A nanobody against a bacterial DUF2442 domain

Our target is a bacterial protein containing a DUF2442 domain. The site is a patch of beta strands and neighbouring loops, offering exposed backbone and a mix of polar and hydrophobic side chains.

The target sequence: MLKVKKVQPNRNLTLNVELSDGRVGAFDMKPFVNKGVFVVLHDYDNFKKVRPFLSGVVWDNGADLSADTISCGLLSPNFKHSQDRVTKF

The starting nanobody: QVQLQESGGGLVQAGGSLRLSCAASGRTISTYFMGWFRQAPGKEREFVAAVWPNGDVTYYADSVKGRFTISRDNAKNTVFLQMNSLKPEDTAVYYCAGGLYVNLGRPAEGWDYWGKGTQVTVSS

Residues are numbered sequentially along each chain, not by an antibody scheme. Every structure and outcome here is a computer prediction, untested by experiment.

At the start, the binder's Phe33, in CDR1, and its CDR2 loop lie against the target's strands. In CDR3, the backbones of binder Leu100, Val102 and Leu104 hydrogen-bond to those of target Ala26, Val24 and Gly22, respectively. This design is our first lead, and each new design is built from the current lead and compared with it.

Design 1. W52Q brings a large predicted loss. In the lead, this CDR2 tryptophan spreads over target Lys6, Val7, Gln8, Asn16, Val17, Glu18 and Val24. With glutamine, the binder cannot be placed reliably. A narrow, flexible side chain probably cannot cover the surface that the broad indole ring does.

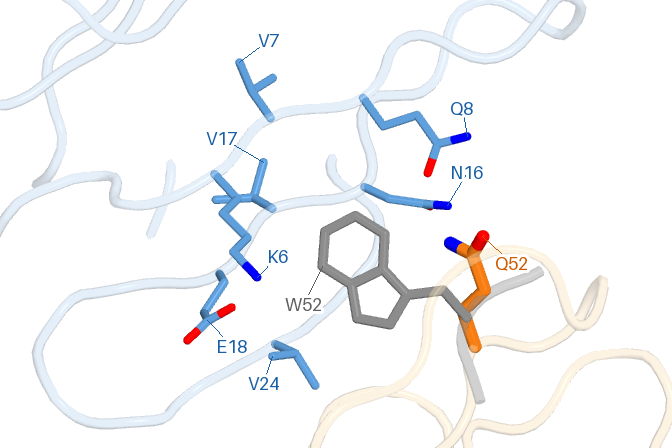
W52Q beside target Lys6, Gln8, Asn16 and Glu18, with the old side chain gray, the new one orange and target residues blue. The close-ups each come from a single predicted structure, whose polar contacts are dashed; the text counts only contacts that most of the models share.

Design 2. F33W/W52F/N54S is expected to reduce affinity sharply. Binder Phe33 normally rests against target Asn16, Val24 and Gly25, and binder Asn54 hydrogen-bonds to target Gln8. We enlarge one ring, shrink another and shorten the asparagine, and no dependable complex emerges. Any of these changes could be responsible.

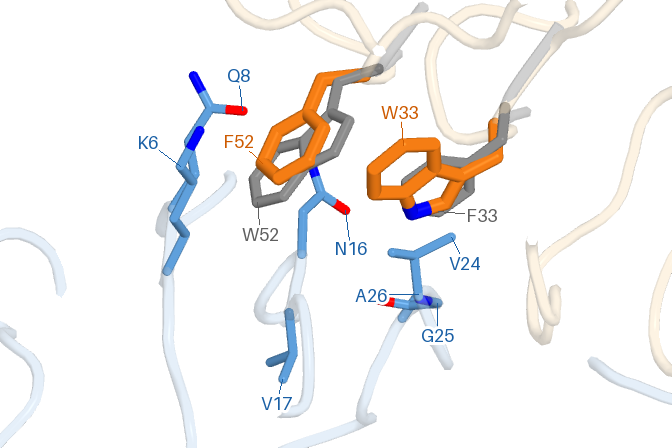
W52F and F33W near target Gln8, Asn16, Val24 and Gly25.

Design 3. With Y101F/L104Q/G110D, predicted binding is much weaker. All three sit in CDR3, where Tyr101 touches target Leu74, Leu104 lies against target Gly22 and Val24, and Gly110 grazes target Pro77. The replacements remove a hydroxyl, make a hydrophobic contact polar and add a charge, leaving the binder's position uncertain.

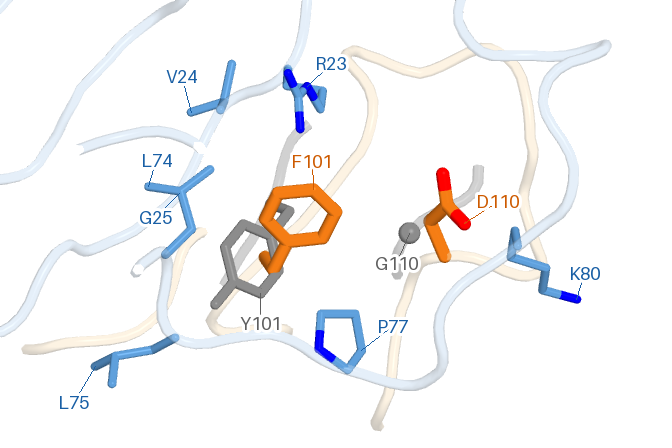
Y101F and G110D near target Leu74, Leu75 and Pro77.

Design 4. Y101F/L104Q is expected to be a weaker binder. Even with Gly110 kept, no reliable arrangement appears, so this pair suffices to disturb the contacts around target Leu74 and Val24. The loss is milder than in design 3, hinting that the aspartate carries its own cost.

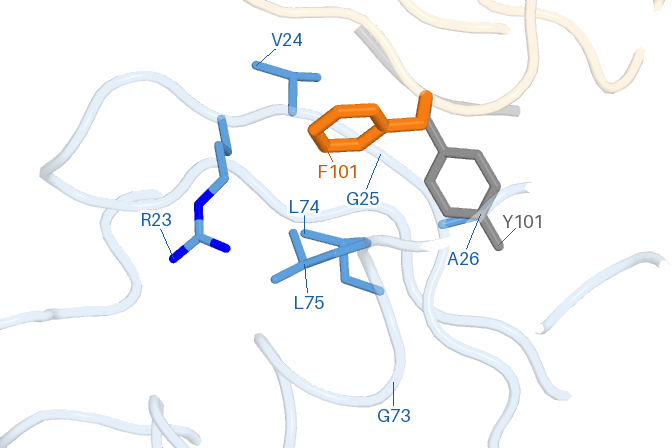
Y101F near target Val24, Gly25 and Leu74.

Design 5. F33L/Y59R is predicted to diminish binding. In the lead, CDR2's Tyr59 hydrogen-bonds to target Glu18 and, like binder Phe33, touches target Val24. Arginine might seem a natural partner for glutamate, but the model offers no trustworthy pose to show such a pairing. We cannot separate its effect from losing the Phe33 ring.

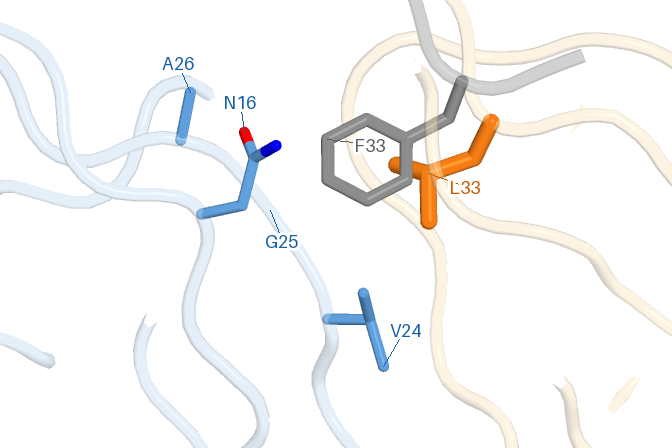
F33L near target Asn16, Val24 and Gly25.

Design 6. P53H/N54Q/G110V gives a predicted loss. Binder Pro53 sits against target Asn16, next to the bond from binder Asn54 to target Gln8. Removing the proline and lengthening the asparagine may reshape this CDR2 turn, while valine restricts CDR3. The docking is too uncertain to tell which matters.

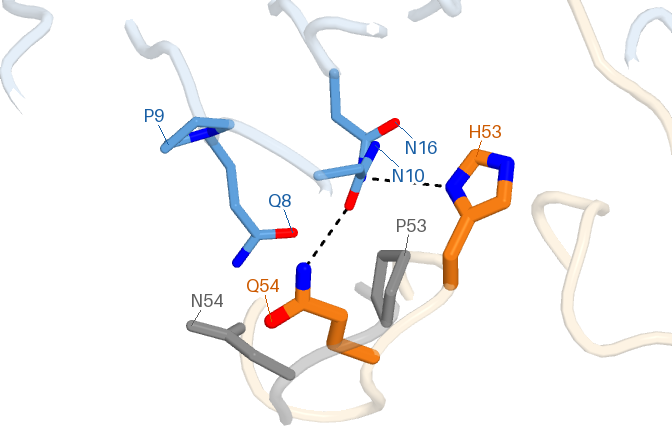
N54Q and P53H near target Gln8, Asn10 and Asn16.

Design 7. For W52L/P53T/Y101V, the predicted loss is large. The binder gives up its broad ring on the strands, its proline at target Asn16 and its tyrosine at target Leu74, and finds no clear placement. Removing Trp52 is a plausible cause, given design 1, but it is not isolated here.

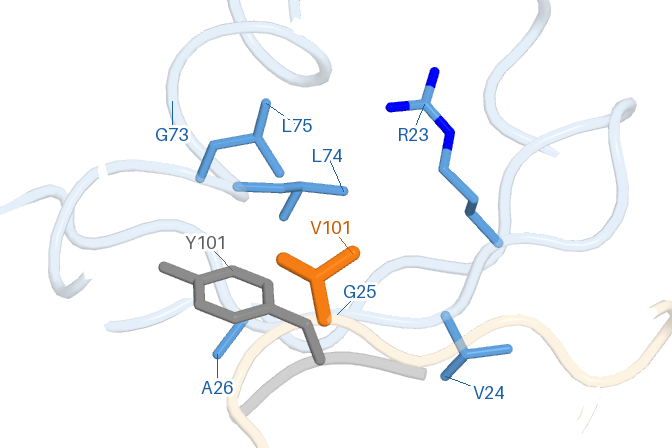
Y101V near target Gly25, Leu74 and Leu75.

Design 8. P53H alone is expected to reduce affinity greatly. The lead's contact with target Asn16 gives way to an unresolved complex. Proline may hold the turn that presents binder Trp52, or histidine may simply be too bulky. The contacts do not explain why design 6, which includes this replacement, suffers less.

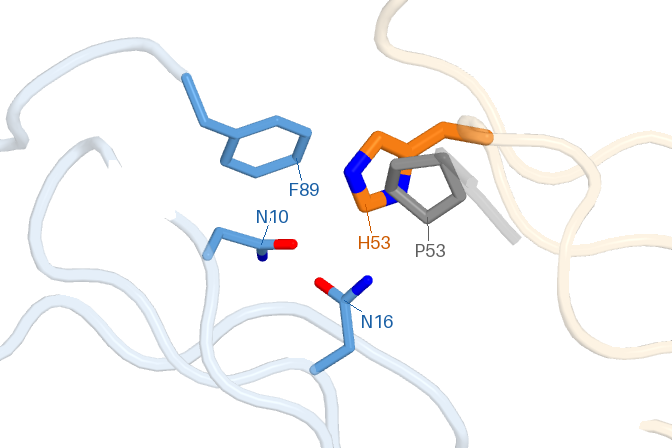
P53H near target Asn10, Asn16 and Phe89.

Design 9. Y101W/L104G is expected to be a far weaker binder. It enlarges the ring by target Leu74 and removes the side chain covering target Val24. No convincing pose results, perhaps because the tryptophan crowds its neighbours or the glycine loosens CDR3.

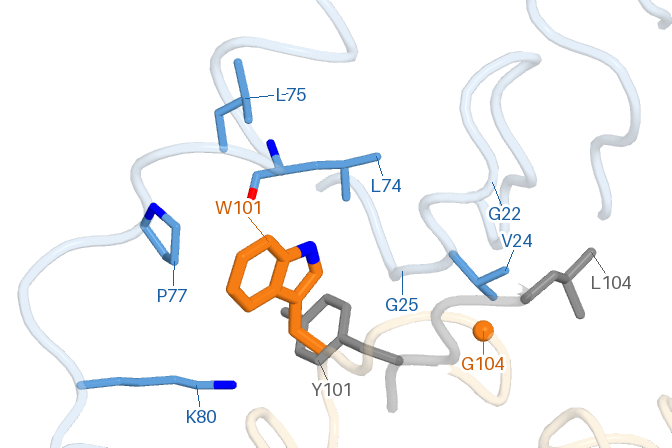
Y101W and L104G near target Gly22, Val24 and Leu74.

Design 10. With L104N, predicted binding is weaker. Asparagine could in principle keep the backbone bond to target Gly22, yet the binder no longer settles reliably. Leucine's hydrophobic contact with target Val24 therefore seems to matter, consistent with the losses in designs carrying glutamine or glycine here.

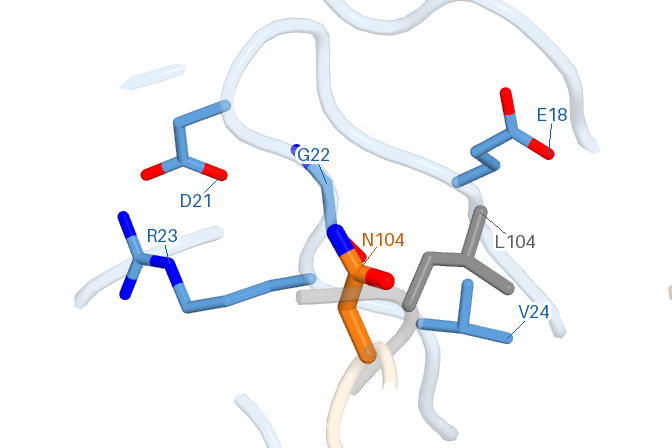
L104N near target Glu18, Gly22 and Val24.

Design 11. Y59N is predicted to boost binding. Asparagine keeps the hydrogen bond to target Glu18 but gives up the ring's packing against Glu18 and Val24. Elsewhere, the backbone of binder Thr58 gains a bond to target Lys6, and binder Tyr101 and Val102 gain contacts with target Ala26 and Val24, respectively. Binder Pro53, Asn54 and Val57 lose some packing. The benefit may come from this resettling, and the design becomes the current lead.

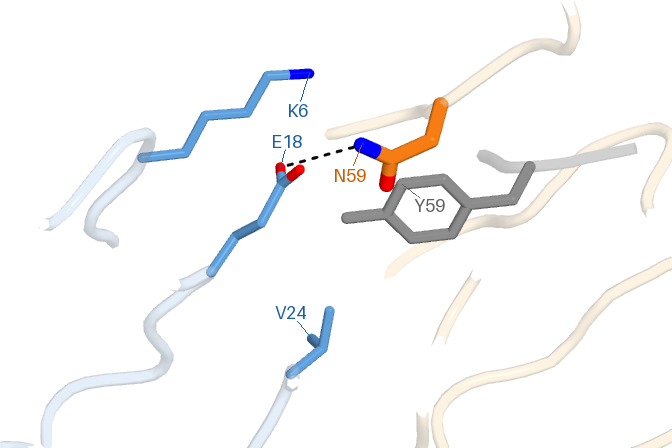
Y59N near target Lys6, Glu18 and Val24.

Design 12. Y101T/A108G is expected to enhance affinity. In the current lead, binder Tyr101 lies along target Gly25, Ala26 and Leu75 to Pro77. The smaller threonine nestles against Gly25 and Leu74 and hydrogen-bonds to the backbone of Leu75. Binder position 108 makes no lasting contact before or after, and some contacts, including the Thr58 bond, disappear. Threonine's new bond is an appealing explanation, though glycine could help by changing the loop's shape. We carry both replacements forward.

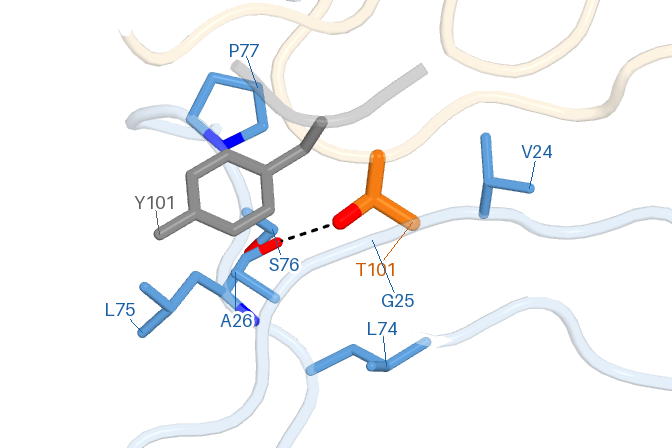
Y101T near target Gly25, Leu74 and Leu75.

Design 13. N103D/D112E leaves predicted binding about the same. CDR3's Asn103 hydrogen-bonds to the backbone of target Asp21 and touches Gly22, whereas aspartate lies against target Arg23, an oppositely charged neighbour. At binder position 112, a faint contact with target Pro77 becomes packing against Asn78. The exchanges may cancel out, and we keep the current lead.

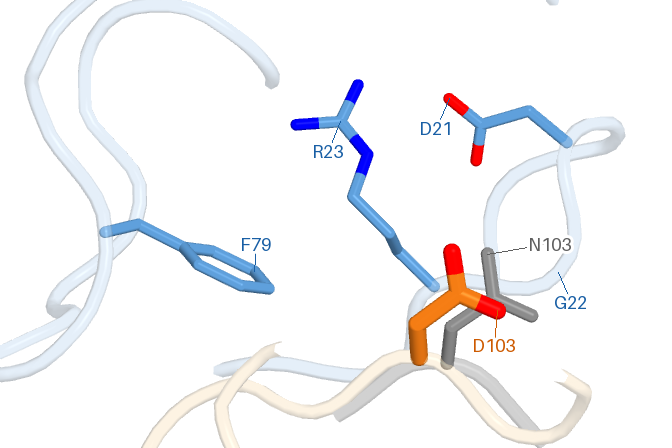
N103D near target Asp21, Gly22 and Arg23.

Design 14. V57I/N59Y/N103Y yields a predicted gain. The binder's larger Ile57 rests against target Lys6, which valine only skims. Restored Tyr59 keeps the bond to target Glu18 and again covers Glu18 and Val24. Binder Tyr103 trades a hydrogen bond for packing against target Asp21 and Arg23. Binder Leu100 regains its backbone bond with target Ala26, while Trp52 loses touch with Val24. Fuller surface coverage may explain the gain, but no single replacement can take the credit. This becomes the current lead, so Asn59 is not essential to a good prediction.

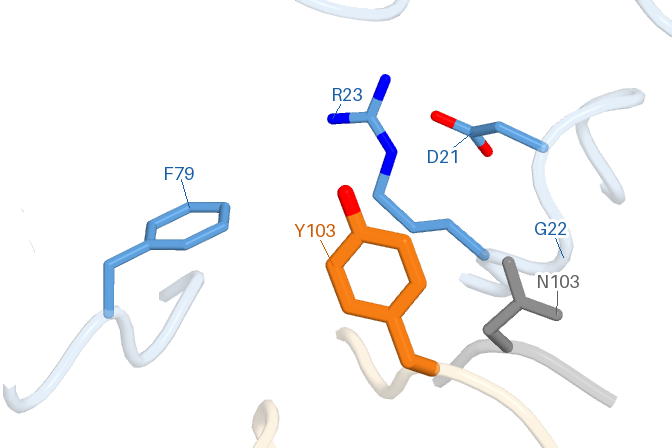
N103Y near target Asp21, Gly22 and Arg23.

Design 15. W52Q/D56V/Y103L is predicted to diminish binding severely. The binder loses its indole on the strands and its ring by target Arg23, while Asp56, at the fringe of target Gln8, turns hydrophobic. The complex is left ill-defined. Design 1 suggests that W52Q could account for this by itself.

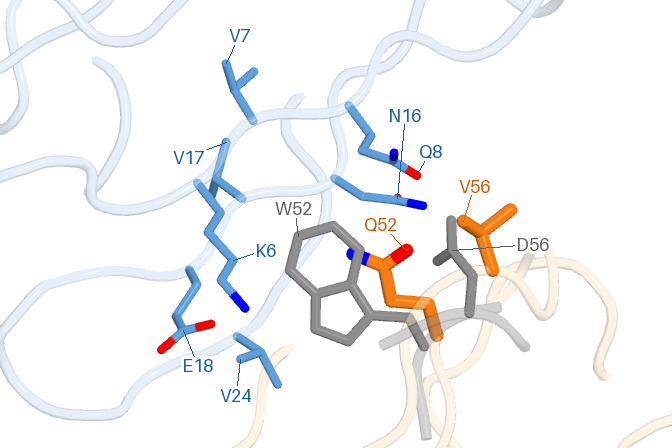
W52Q and D56V near target Lys6, Gln8, Asn16 and Glu18.

Design 16. With F33L/W52Y/L100P, predicted binding is far weaker. The binder's side chains at 33 and 52, around target Asn16, both shrink. Leu100 has been touching target Leu75 and Ser76 and bonding to Ala26, and proline lacks the backbone NH that such pairing can require. With no credible pose, these remain possible causes only.

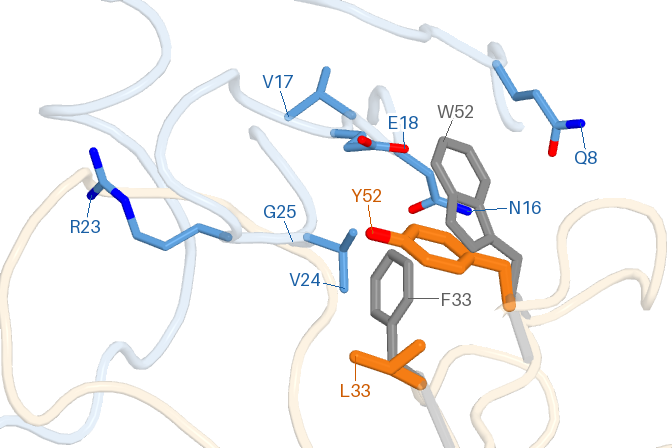
W52Y and F33L, laid onto the earlier design's pose, near target Asn16, Glu18 and Val24.

The best overall is design 14, which differs from the start by V57I/Y101T/N103Y/A108G. Its interface is modelled with confidence, and it is expected to be a much stronger binder than the starting nanobody.

Its sequence: QVQLQESGGGLVQAGGSLRLSCAASGRTISTYFMGWFRQAPGKEREFVAAVWPNGDITYYADSVKGRFTISRDNAKNTVFLQMNSLKPEDTAVYYCAGGLTVYLGRPGEGWDYWGKGTQVTVSS

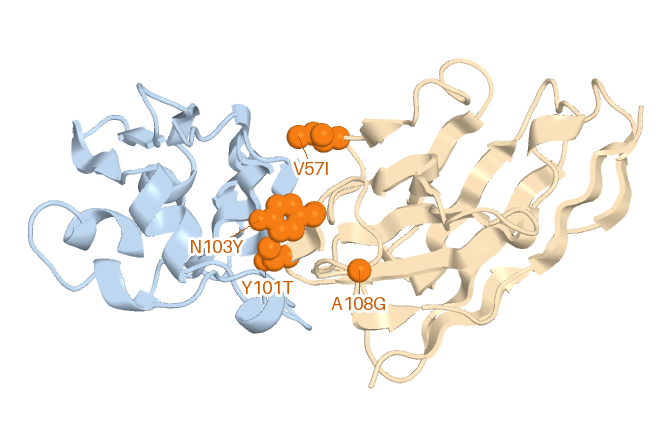
The whole final complex, with the target pale blue, the binder pale orange and side chains that differ from the start as orange spheres.

So what does this target want from a binder? On its strands, the predictions favor the broad ring of Trp52, with Pro53 beside it. They also favor keeping Phe33 and Asn54, although neither is tested alone. Binder position 59 does well with a hydrogen-bond partner for target Glu18, either tyrosine or asparagine, depending on the surrounding design.

In CDR3, the predictions favor backbone pairing through positions 100, 102 and 104, with hydrophobic Leu104 over target Val24. The best design adds a small hydroxyl side chain at 101 for the backbone of target Leu75, an aromatic ring at 103 by target Arg23, isoleucine at 57 by target Lys6, and glycine at 108, each supported only in combination. The predictions argue against shrinking Trp52, putting histidine at 53 or making 104 polar, and, more tentatively, against proline in the paired stretch of CDR3.